# Tuning a minibinder against a Maritalea glyoxalase superfamily protein

The target is a glyoxalase superfamily protein from Maritalea, possibly one domain of it.

Target sequence: MYTEKQIKGYAKALRKALSTRNLDLSHGQSLELLAETLGEKSWNHLSAKIDSFAPAISQRQVIPDGWVLDGKYSNEYAIAVENFDASGPVLKIEGAPAKSKAFATVMQSVAAEEYMGSHVRFTAEIKTKQVDYASLWIRVDGTGRNMLSFDNMIDTWPFRALRGDNEWQKIELVLDVPLEAHTVNFGCLLIGDGCAQFRSIDFQKVSSEIPISSDRDKRPAAPRNLGLS

Starting binder sequence: SPRMRLSARQLLEALLEWADAPMDQGFEDADALIRLGQRLARRLGRMAGISPAEVRRVKRRYEREVRRRDRARRAR

A model of the two together, with the target as the first chain:
């Protein structure tokens, strides 16, 4: 089930895309159109359905302000922020969806303007229990969601994601933000089953002299041992 | 109510812009985005008087481009 925030965001984006082509819908007209597109009689009917599910979702998924939840089958994950006296707040992502390619990420998207031409450093302390994969990730997009740079510690070499059980350890991810960047996306990720906890989350612009975390540039310049000696 | 004045090309462009808009979301489910966008194409096309045949072409091109962008986004 889509959230009210998601539907309102879709409505705003639709209104903007149409207005640049000289077709003006009110916000309300855009909401009604999306409600009908989702199979409801009206926005009021859709909104009432969302409200009837909200108490159960709130009890399992408490998303911190400024962050959003995304992922395939993400509704099957529990999300909470737990406050511990000395440690500060801990984001917990936990699930056992038993579905192929399920994942959940608690993430943000920010305008690239402050970061373009620099690197970004994203850090957190991570603790895991019985996880398939847990990591941090950053994705930098140009216009049209063209991916310019990316590192999720899993699909980018070397593999650096956490598996299984791990006590608190500091995880750091440095990625380049090209001048063409439009959006910087980043988050905390759990793929598959398990419980991942994240604390001491920090995200800051750093000098491009700080090396990126992936081994993108460590590949040999030329082939080796073609003679198979 | 007054008819919207969109061409089939403008409809496709608007849907692709909508699908890629920054909405405080990182990873979008491409299948869900295709289903929703194709339903929007049918409804907006009807409102704008775009023929069903042209709407079907918009729906196919929309799906193809969303999947292409999703594959590029997920590359490696």
């Amino acid at each position: 089930m889509y959230t009210e925030k998601q539907i309102k965001g879709y409505a705003k984006a639709l209104r903007k895309a149409l207005s640049t082509r000289n077709l003006d819908l009110s916000h309300g007209q855009s909401l009604e159109l999306l409600a009908e597109t989702l199979g409801e009689k009206s926005w009021n009917h859709l909104s009432a359905k969302i409200d009837s599910f909200a108490p159960a979702i709130s009890q399992r998924q408490v998303i911190p302000d400024g962050w959003v939840l995304d992922g395939k089958y993400s509704n099957e994950y529990a999300i909470a922020v737990e406050n511990f006296d000395a440690s500060g707040p801990v984001l917990k992502i936990e699930g056992a969806p038993a579905k192929s390619k399920a994942f959940a990420t608690v993430m943000q998207s920010v305008a690239a303007e402050e970061y373009m031409g620099s690197h970004v450093r994203f850090t957190a302390e991570i603790k895991t229990k019985q996880v398939d994969y847990a990591s941090l990730w950053i994705r930098v997009d140009g216009t049209g969601r063209n991916m310019l740079s990316f590192d999720n510690m899993i699909d980018t070499w070397p593999f650096r994601a956490l598996r299984g059980d791990n006590e608190w350890q500091k995880i750091e991810l440095v990625l380049d933000v090209p001048l063409e960047a439009h959006t910087v996306n980043f988050g905390c990720l759990l793929i598959g089953d398990g419980c991942a906890q994240f604390r001491s989350i920090d995200f800051q612009k750093v000098s491009s002299e700080i090396p990126i975390s992936s081994d993108r540039d460590k590949r040999p310049a030329a082939p080796r041992n073609l003679g198979l000696s | 109510s007054p008819r919207m004045r969109l061409s089939a090309r403008q409809l496709l462009e608007a849907l692709l812009e909508w699908a890629d808009a920054p909405m405080d979301q990182g990873f979008e489910d491409a299948d869900a985005l295709i289903r929703l966008g194709q339903r929007l194409a049918r409804r907006l096309g009807r409102m704008a008087g775009i023929s069903p045949a042209e709407v079907r072409r918009v729906k196919r091109r929309y799906e193809r481009e969303v999947r292409r962008r999703d594959r590029a986004r997920r590359a490696r």

All structures and outcomes here are model predictions, untested by experiment.

## The binder's helices and target L33

Round 1 makes the binder mutations M4->I, E17->R, R43->Y and A75->V, and predicted binding gets much worse than for the parent, the starting design. The model cannot place this variant reliably. In the parent, E17 on helix 1 forms a salt bridge with target R21, which an arginine would probably repel. R43 on helix 2 lies against target L33, E36 and T37. The parent stays.

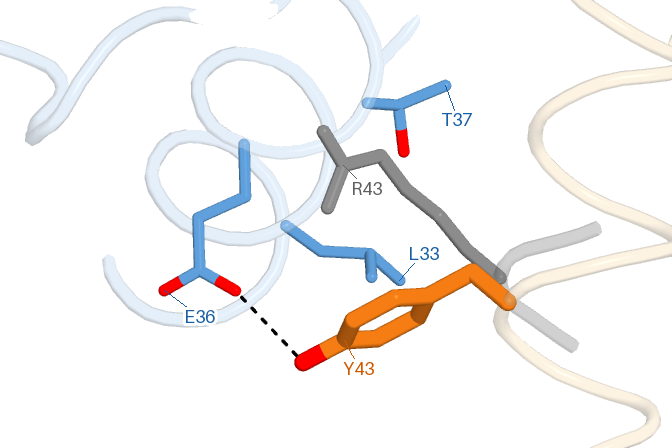
R43->Y near target L33, E36 and T37, with the old side chain gray, the new one orange and target residues blue. Dashes in these pictures mark polar contacts in a single prediction; the text counts only contacts that most of the models share.

Round 2 tries P22->V, L36->M, R43->L and L44->V, and the predicted verdict is favorable. The binder repositions. V22 on helix 1 reaches target Y10, which proline did not steadily contact, and loop residue F27 gains target Y2 and Y10. On helix 2, L43 keeps target L33 and E36, while M36 retains only target L38 and V44 only target L18. The new placement may matter more than any single side chain. This becomes the parent.

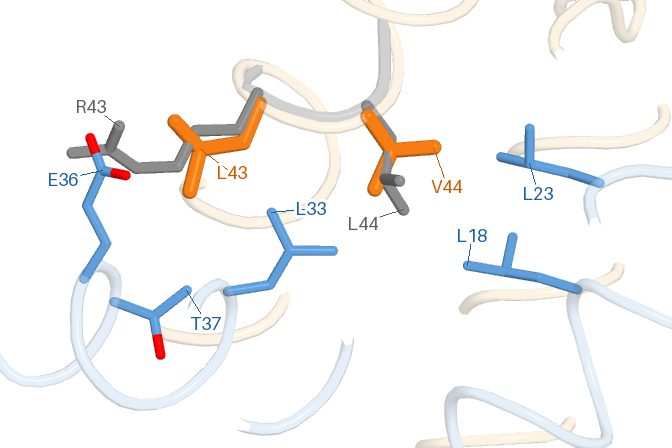
R43->L and L44->V near target L18, L33 and E36, with the old binder laid onto the new pose.

Carrying R5->M, W18->L and D31->S in round 3, the design is predicted to bind far more weakly than the parent. W18 on helix 1 hydrogen-bonds to the backbone of target Y10 and rests against target A13 and L14. Leucine keeps the nonpolar contacts but lacks the ring NH for that bond, a plausible cost since positions 5 and 31 hardly engage the target. The parent stays.

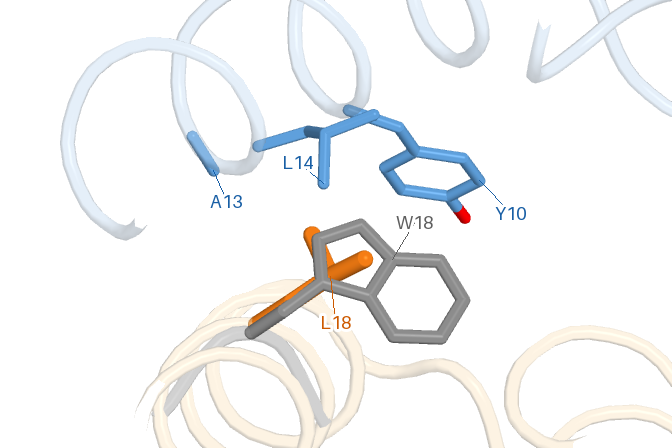
W18->L near target Y10, A13 and L14, with the old binder laid onto the new pose.

When it comes to round 4's E17->D, D31->N and L43->V, predicted binding drops sharply. The binder sits differently, and both shortened side chains lose reach. D17 keeps the salt bridge to target R21 but leaves target A17, while V43 keeps target L33 but leaves target E36. Charge alone may therefore be insufficient at position 17. None is kept.

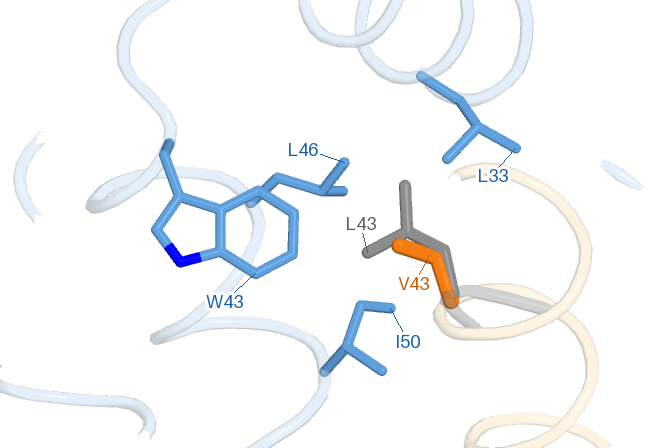
L43->V near target L33, W43, L46 and I50, with the old binder laid onto the new pose.

## Around target Y2 and Y10

Looking at M4->Q, E13->D, F27->D and E28->D in round 5, the predicted verdict is favorable. In the loop between helices 1 and 2, D27 trades phenylalanine's contacts with target Y2 and Y10 for a hydrogen bond to target Y10. Binder M36 now meets both tyrosines, perhaps replacing the lost nonpolar contact. D13 on helix 1 gives up the salt bridge to target R21, so that pairing looks dispensable. Q4 and D28 have no stable partner. All are carried forward.

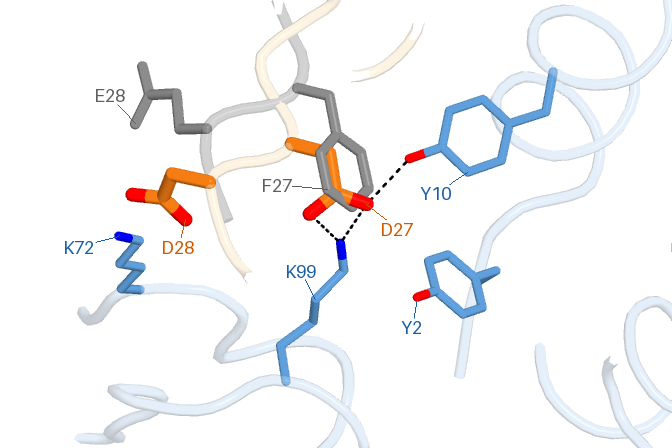
F27->D and E28->D near target Y2, Y10, K72 and K99.

With V22->I, R35->D and R39->E, the round 6 design is probably a stronger binder than the parent. On helix 2, D35 hydrogen-bonds to target S100, where arginine had no lasting contact. E39 still lies against target T37 but loses arginine's bond to its backbone, and I22 stays on target Y10. Binder D28 now hydrogen-bonds to target Y2, and D27 reaches target Y10 through a backbone bond. Added negative charge plausibly suits the nearby target lysines K72, K99 and K101. This becomes the parent.

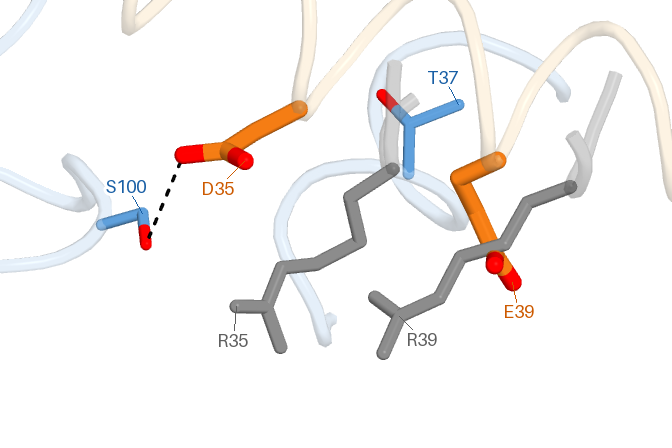
R39->E and R35->D near target T37 and S100.

Round 7 introduces I22->A, D27->M and R76->Q, and predicted binding gets worse. A22 still touches target Y10, and M27 contacts both target Y2 and Y10. However, neighboring binder D28 loses its hydrogen bonds to those tyrosines, which the added nonpolar contact apparently fails to offset. Position 76, at the C-terminus, stays clear of the target. The parent stays.

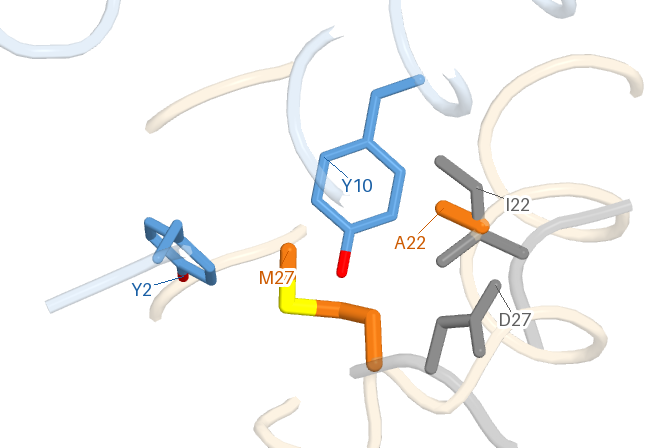
D27->M and I22->A near target Y2 and Y10.

## Charged contacts and the edge of helix 2

For round 8's Q4->F, E17->N and E39->R, the predicted verdict is strongly unfavorable. No dependable complex emerges. Neutral asparagine cannot reproduce E17's salt bridge to target R21, and R39 restores positive charge beside target T37, though their separate effects are unknown. None is kept.

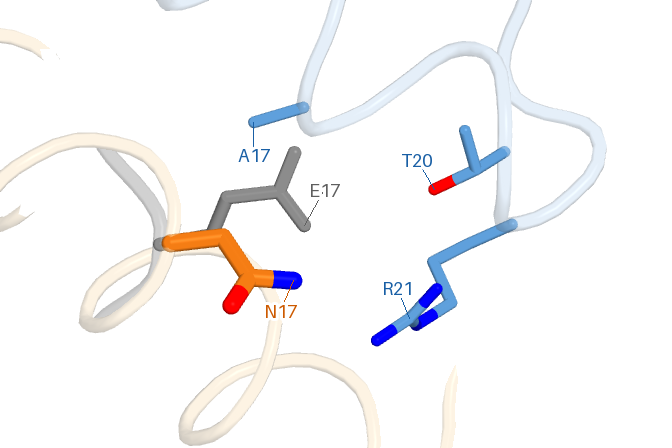
E17->N near target A17, T20 and R21.

Carrying Q4->R, D27->F, D35->R and L43->R in round 9, the design is expected to bind far more weakly than the parent. R43 gains a salt bridge to target E36, and F27 contacts target Y2 and Y10. But R35 loses target S100, and binder D28 again loses its tyrosine hydrogen bonds. Removing acids while adding arginines probably suits this lysine-bearing surface poorly. The parent stays.

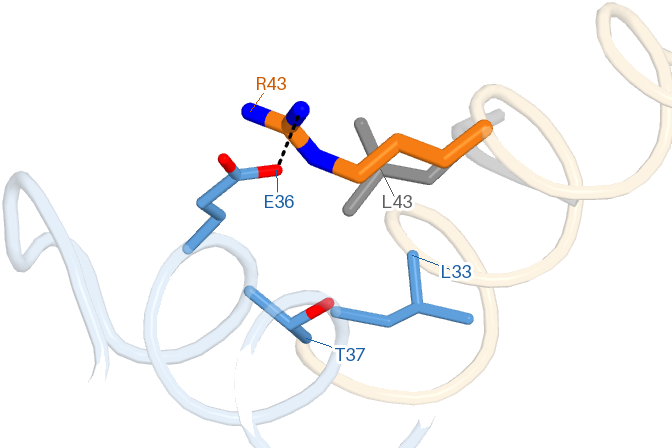
L43->R near target L33, E36 and T37.

When it comes to L6->V, Q10->M, D28->F and M47->F in round 10, predicted binding gets much worse. The binder moves. F28 replaces none of aspartate's hydrogen bonds to target Y2 and Y10, nor its salt bridge to target K99, and binder D29 loses target Y73. In the N-terminal loop, V6 leaves target R21, which M10 on helix 1 now contacts. On helix 2, residue 47 switches from target L33 to L23. Disruption of the acidic loop is a likely cost. None is kept.

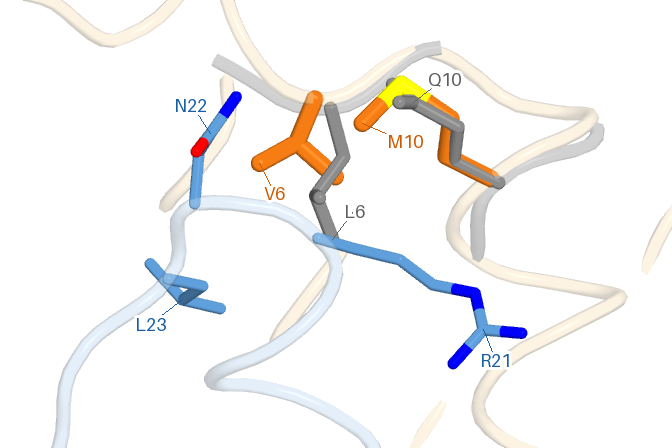
L6->V and Q10->M near target R21, N22 and L23, with the old binder laid onto the new pose.

Looking at round 11's I22->L, D31->N and L43->F, the predicted verdict is heavily unfavorable. L22 keeps target Y10, and F43 even extends its contacts to target T37. Yet N31 on helix 2 lacks the charge for the parent's salt bridge to target K72, and the bonds from binder D27 to target Y10 and binder D28 to target Y2 disappear. These polar losses may outweigh the larger ring's contact. The parent stays.

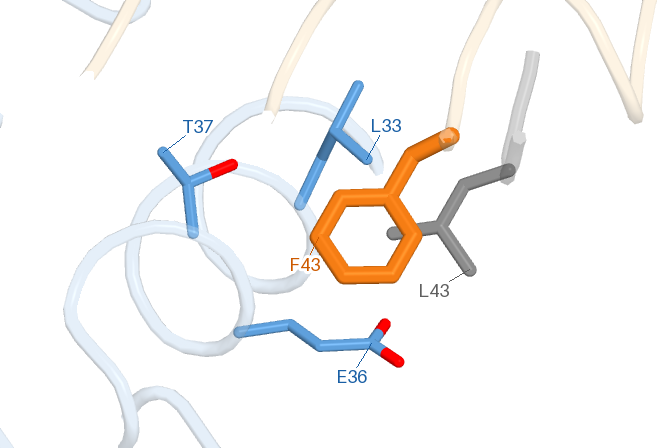
L43->F near target L33, E36 and T37.

## The central loop and the patch at target L14

With I22->K, D28->H, D35->A and L40->K in round 12, the design is probably a far weaker binder than the parent. Its placement is too uncertain to read contacts. L40 on helix 2 normally lies against target L14 and T37, and I22 against target Y10, so the lysines would bring charge into nonpolar contacts. The acids facing target K99 and S100 are also gone. None is kept.

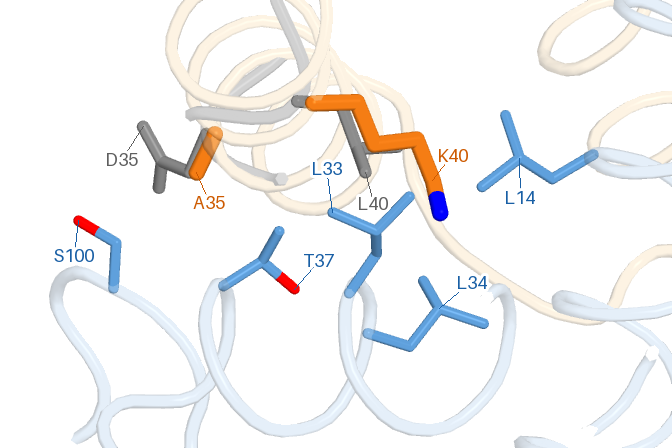
L40->K and D35->A near target L14, T37 and S100, with the variant laid onto the earlier design's pose.

For Q4->V, D13->G, E17->A and D28->E in round 13, predicted binding falls steeply. V4 gains target L23 and G13 makes a backbone hydrogen bond to target R21, but A17 cannot form the salt bridge there. E28 keeps a hydrogen bond to target Y10 while losing target Y2 and K99, suggesting that the shorter aspartate fits this spot better. The parent stays.

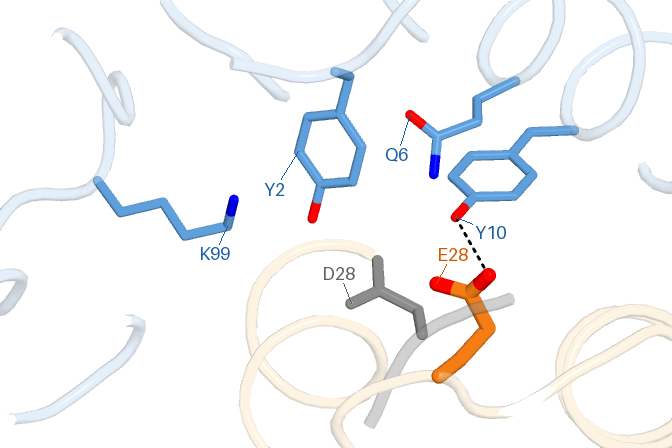
D28->E near target Y2, Q6, Y10 and K99.

Round 14 brings Q4->N, E17->I, M36->Y and L40->F, and the predicted verdict is strongly unfavorable. F40 adds target L18, and N4 hydrogen-bonds to the backbone of target D24. However, I17 forfeits the salt bridge to target R21, and Y36 keeps target L38 while losing target Y2 and Y10. Flexible methionine may fit between these residues better than a rigid ring. None is kept.

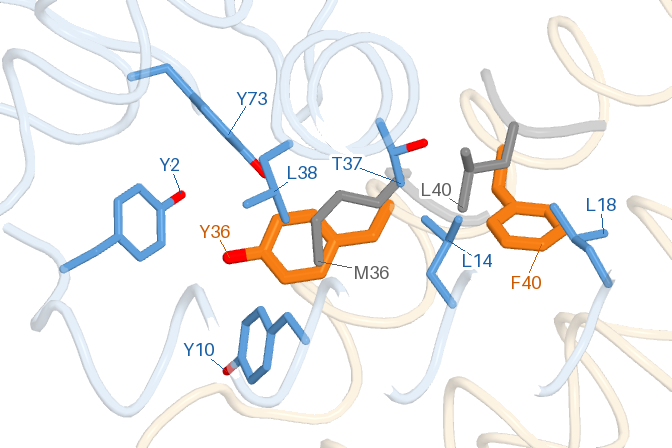
M36->Y and L40->F near target Y2, Y10, L14, L18, T37 and L38.

## Helix 1 beside target A17 and R21

Carrying A14->W, D29->Y, L40->I and L43->H in round 15, the design is expected to bind much more weakly than the parent. The model finds no reliable arrangement. Binder A14 on helix 1 sits close against target A17 and R21, where tryptophan may not fit. The mutations also replace D29, which hydrogen-bonds to target Y73, and alter both contacting leucines on helix 2. The parent stays.

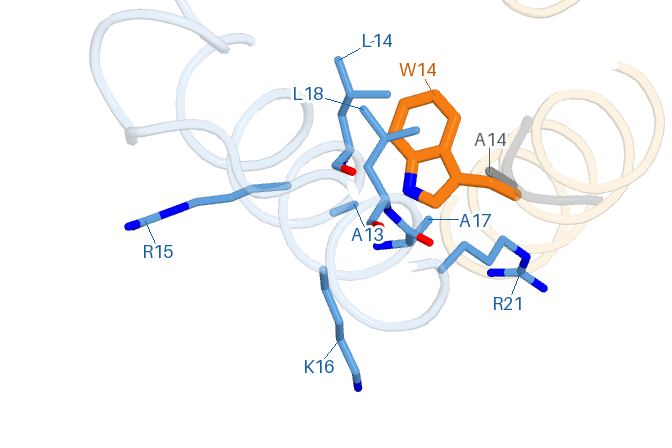
A14->W near target A13, A17, L18 and R21, with the variant laid onto the earlier design's pose.

When it comes to round 16's L6->A, D13->N, E17->F and I22->V, predicted binding gets far worse. The complex is again uncertain. Phenylalanine cannot form a salt bridge with target R21, and alanine offers less surface than L6 did against target R21 and L23. V22 served in earlier parents, so it seems a less likely cause. None is kept.

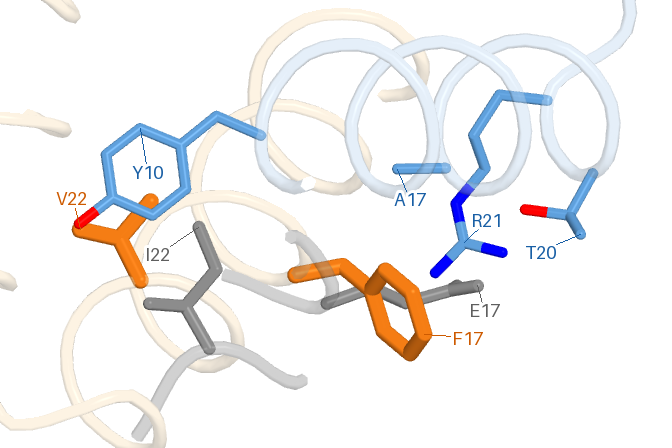
E17->F and I22->V near target Y10, A17, T20 and R21.

Looking at A14->D, E17->Y, D28->V and R42->F in round 17, the predicted verdict is sharply unfavorable. Without a trustworthy placement, only the parent's contacts offer clues. Y17 and V28 remove the acids paired with target R21 and K99, and D14 would put a charge against target A17. Binder R42 on helix 2 only grazes target E36. The parent stays.

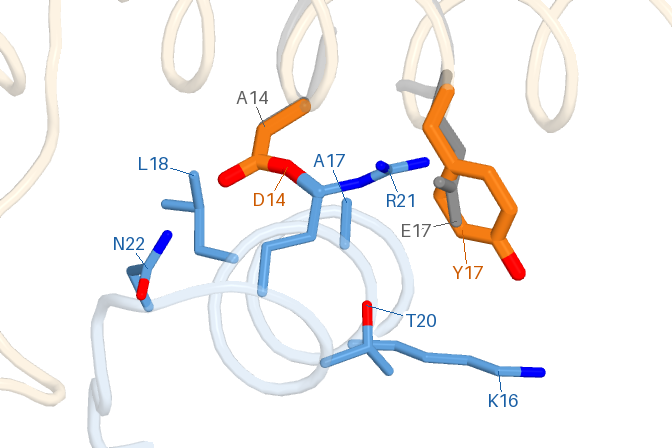
A14->D and E17->Y near target A17, L18, T20 and R21.

## What the target wants

The best design comes from round 6 and combines the mutations of rounds 2, 5 and 6. It has a confidently modelled interface and is predicted to bind far better than the start.

Final binder sequence: SPRQRLSARQLLDALLEWADAIMDQGDDDADALIDMGQELARLVGRMAGISPAEVRRVKRRYEREVRRRDRARRAR

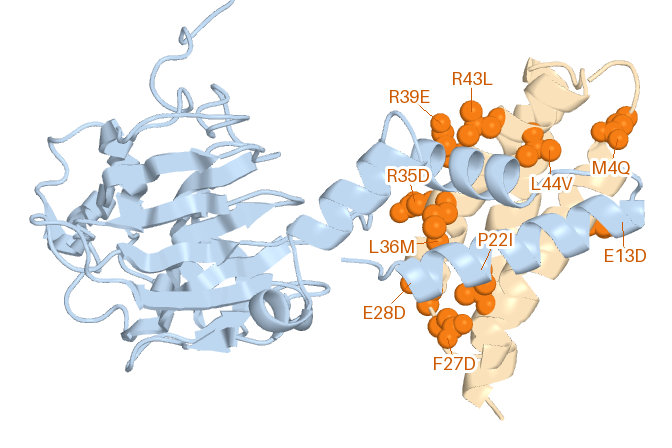
The whole final complex, with the target pale blue, the binder pale orange and side chains that differ from the start as orange spheres.

Because mutations always come in groups, individual preferences remain inferences. On helix 1, the predictions favor a small A14 against target A17, E17 paired with target R21, and W18 combining nonpolar contact with a hydrogen bond to the target Y10 backbone. I22 lies against that tyrosine, and the preceding loop's L6 meets target R21 and L23. Every variant that replaces E17 is predicted to bind much more weakly, even with aspartate.

On helix 2, the predictions favor flexible or moderately sized nonpolar side chains: M36 against target Y2, Y10 and L38, L40 against target L14 and T37, V44 against target L18, and L43 and M47 against target L33.

Across the central loop and early helix 2, they favor aspartates: D27 at target Y10, D28 at target Y2, Y10 and K99, D29 at target Y73, D31 at target K72, and D35 at target S100. They disfavor variants that strip these acids, put lysine into the nonpolar contacts, or place bulky rings at binder positions 14, 36, 40 or 43, even when new contacts appear.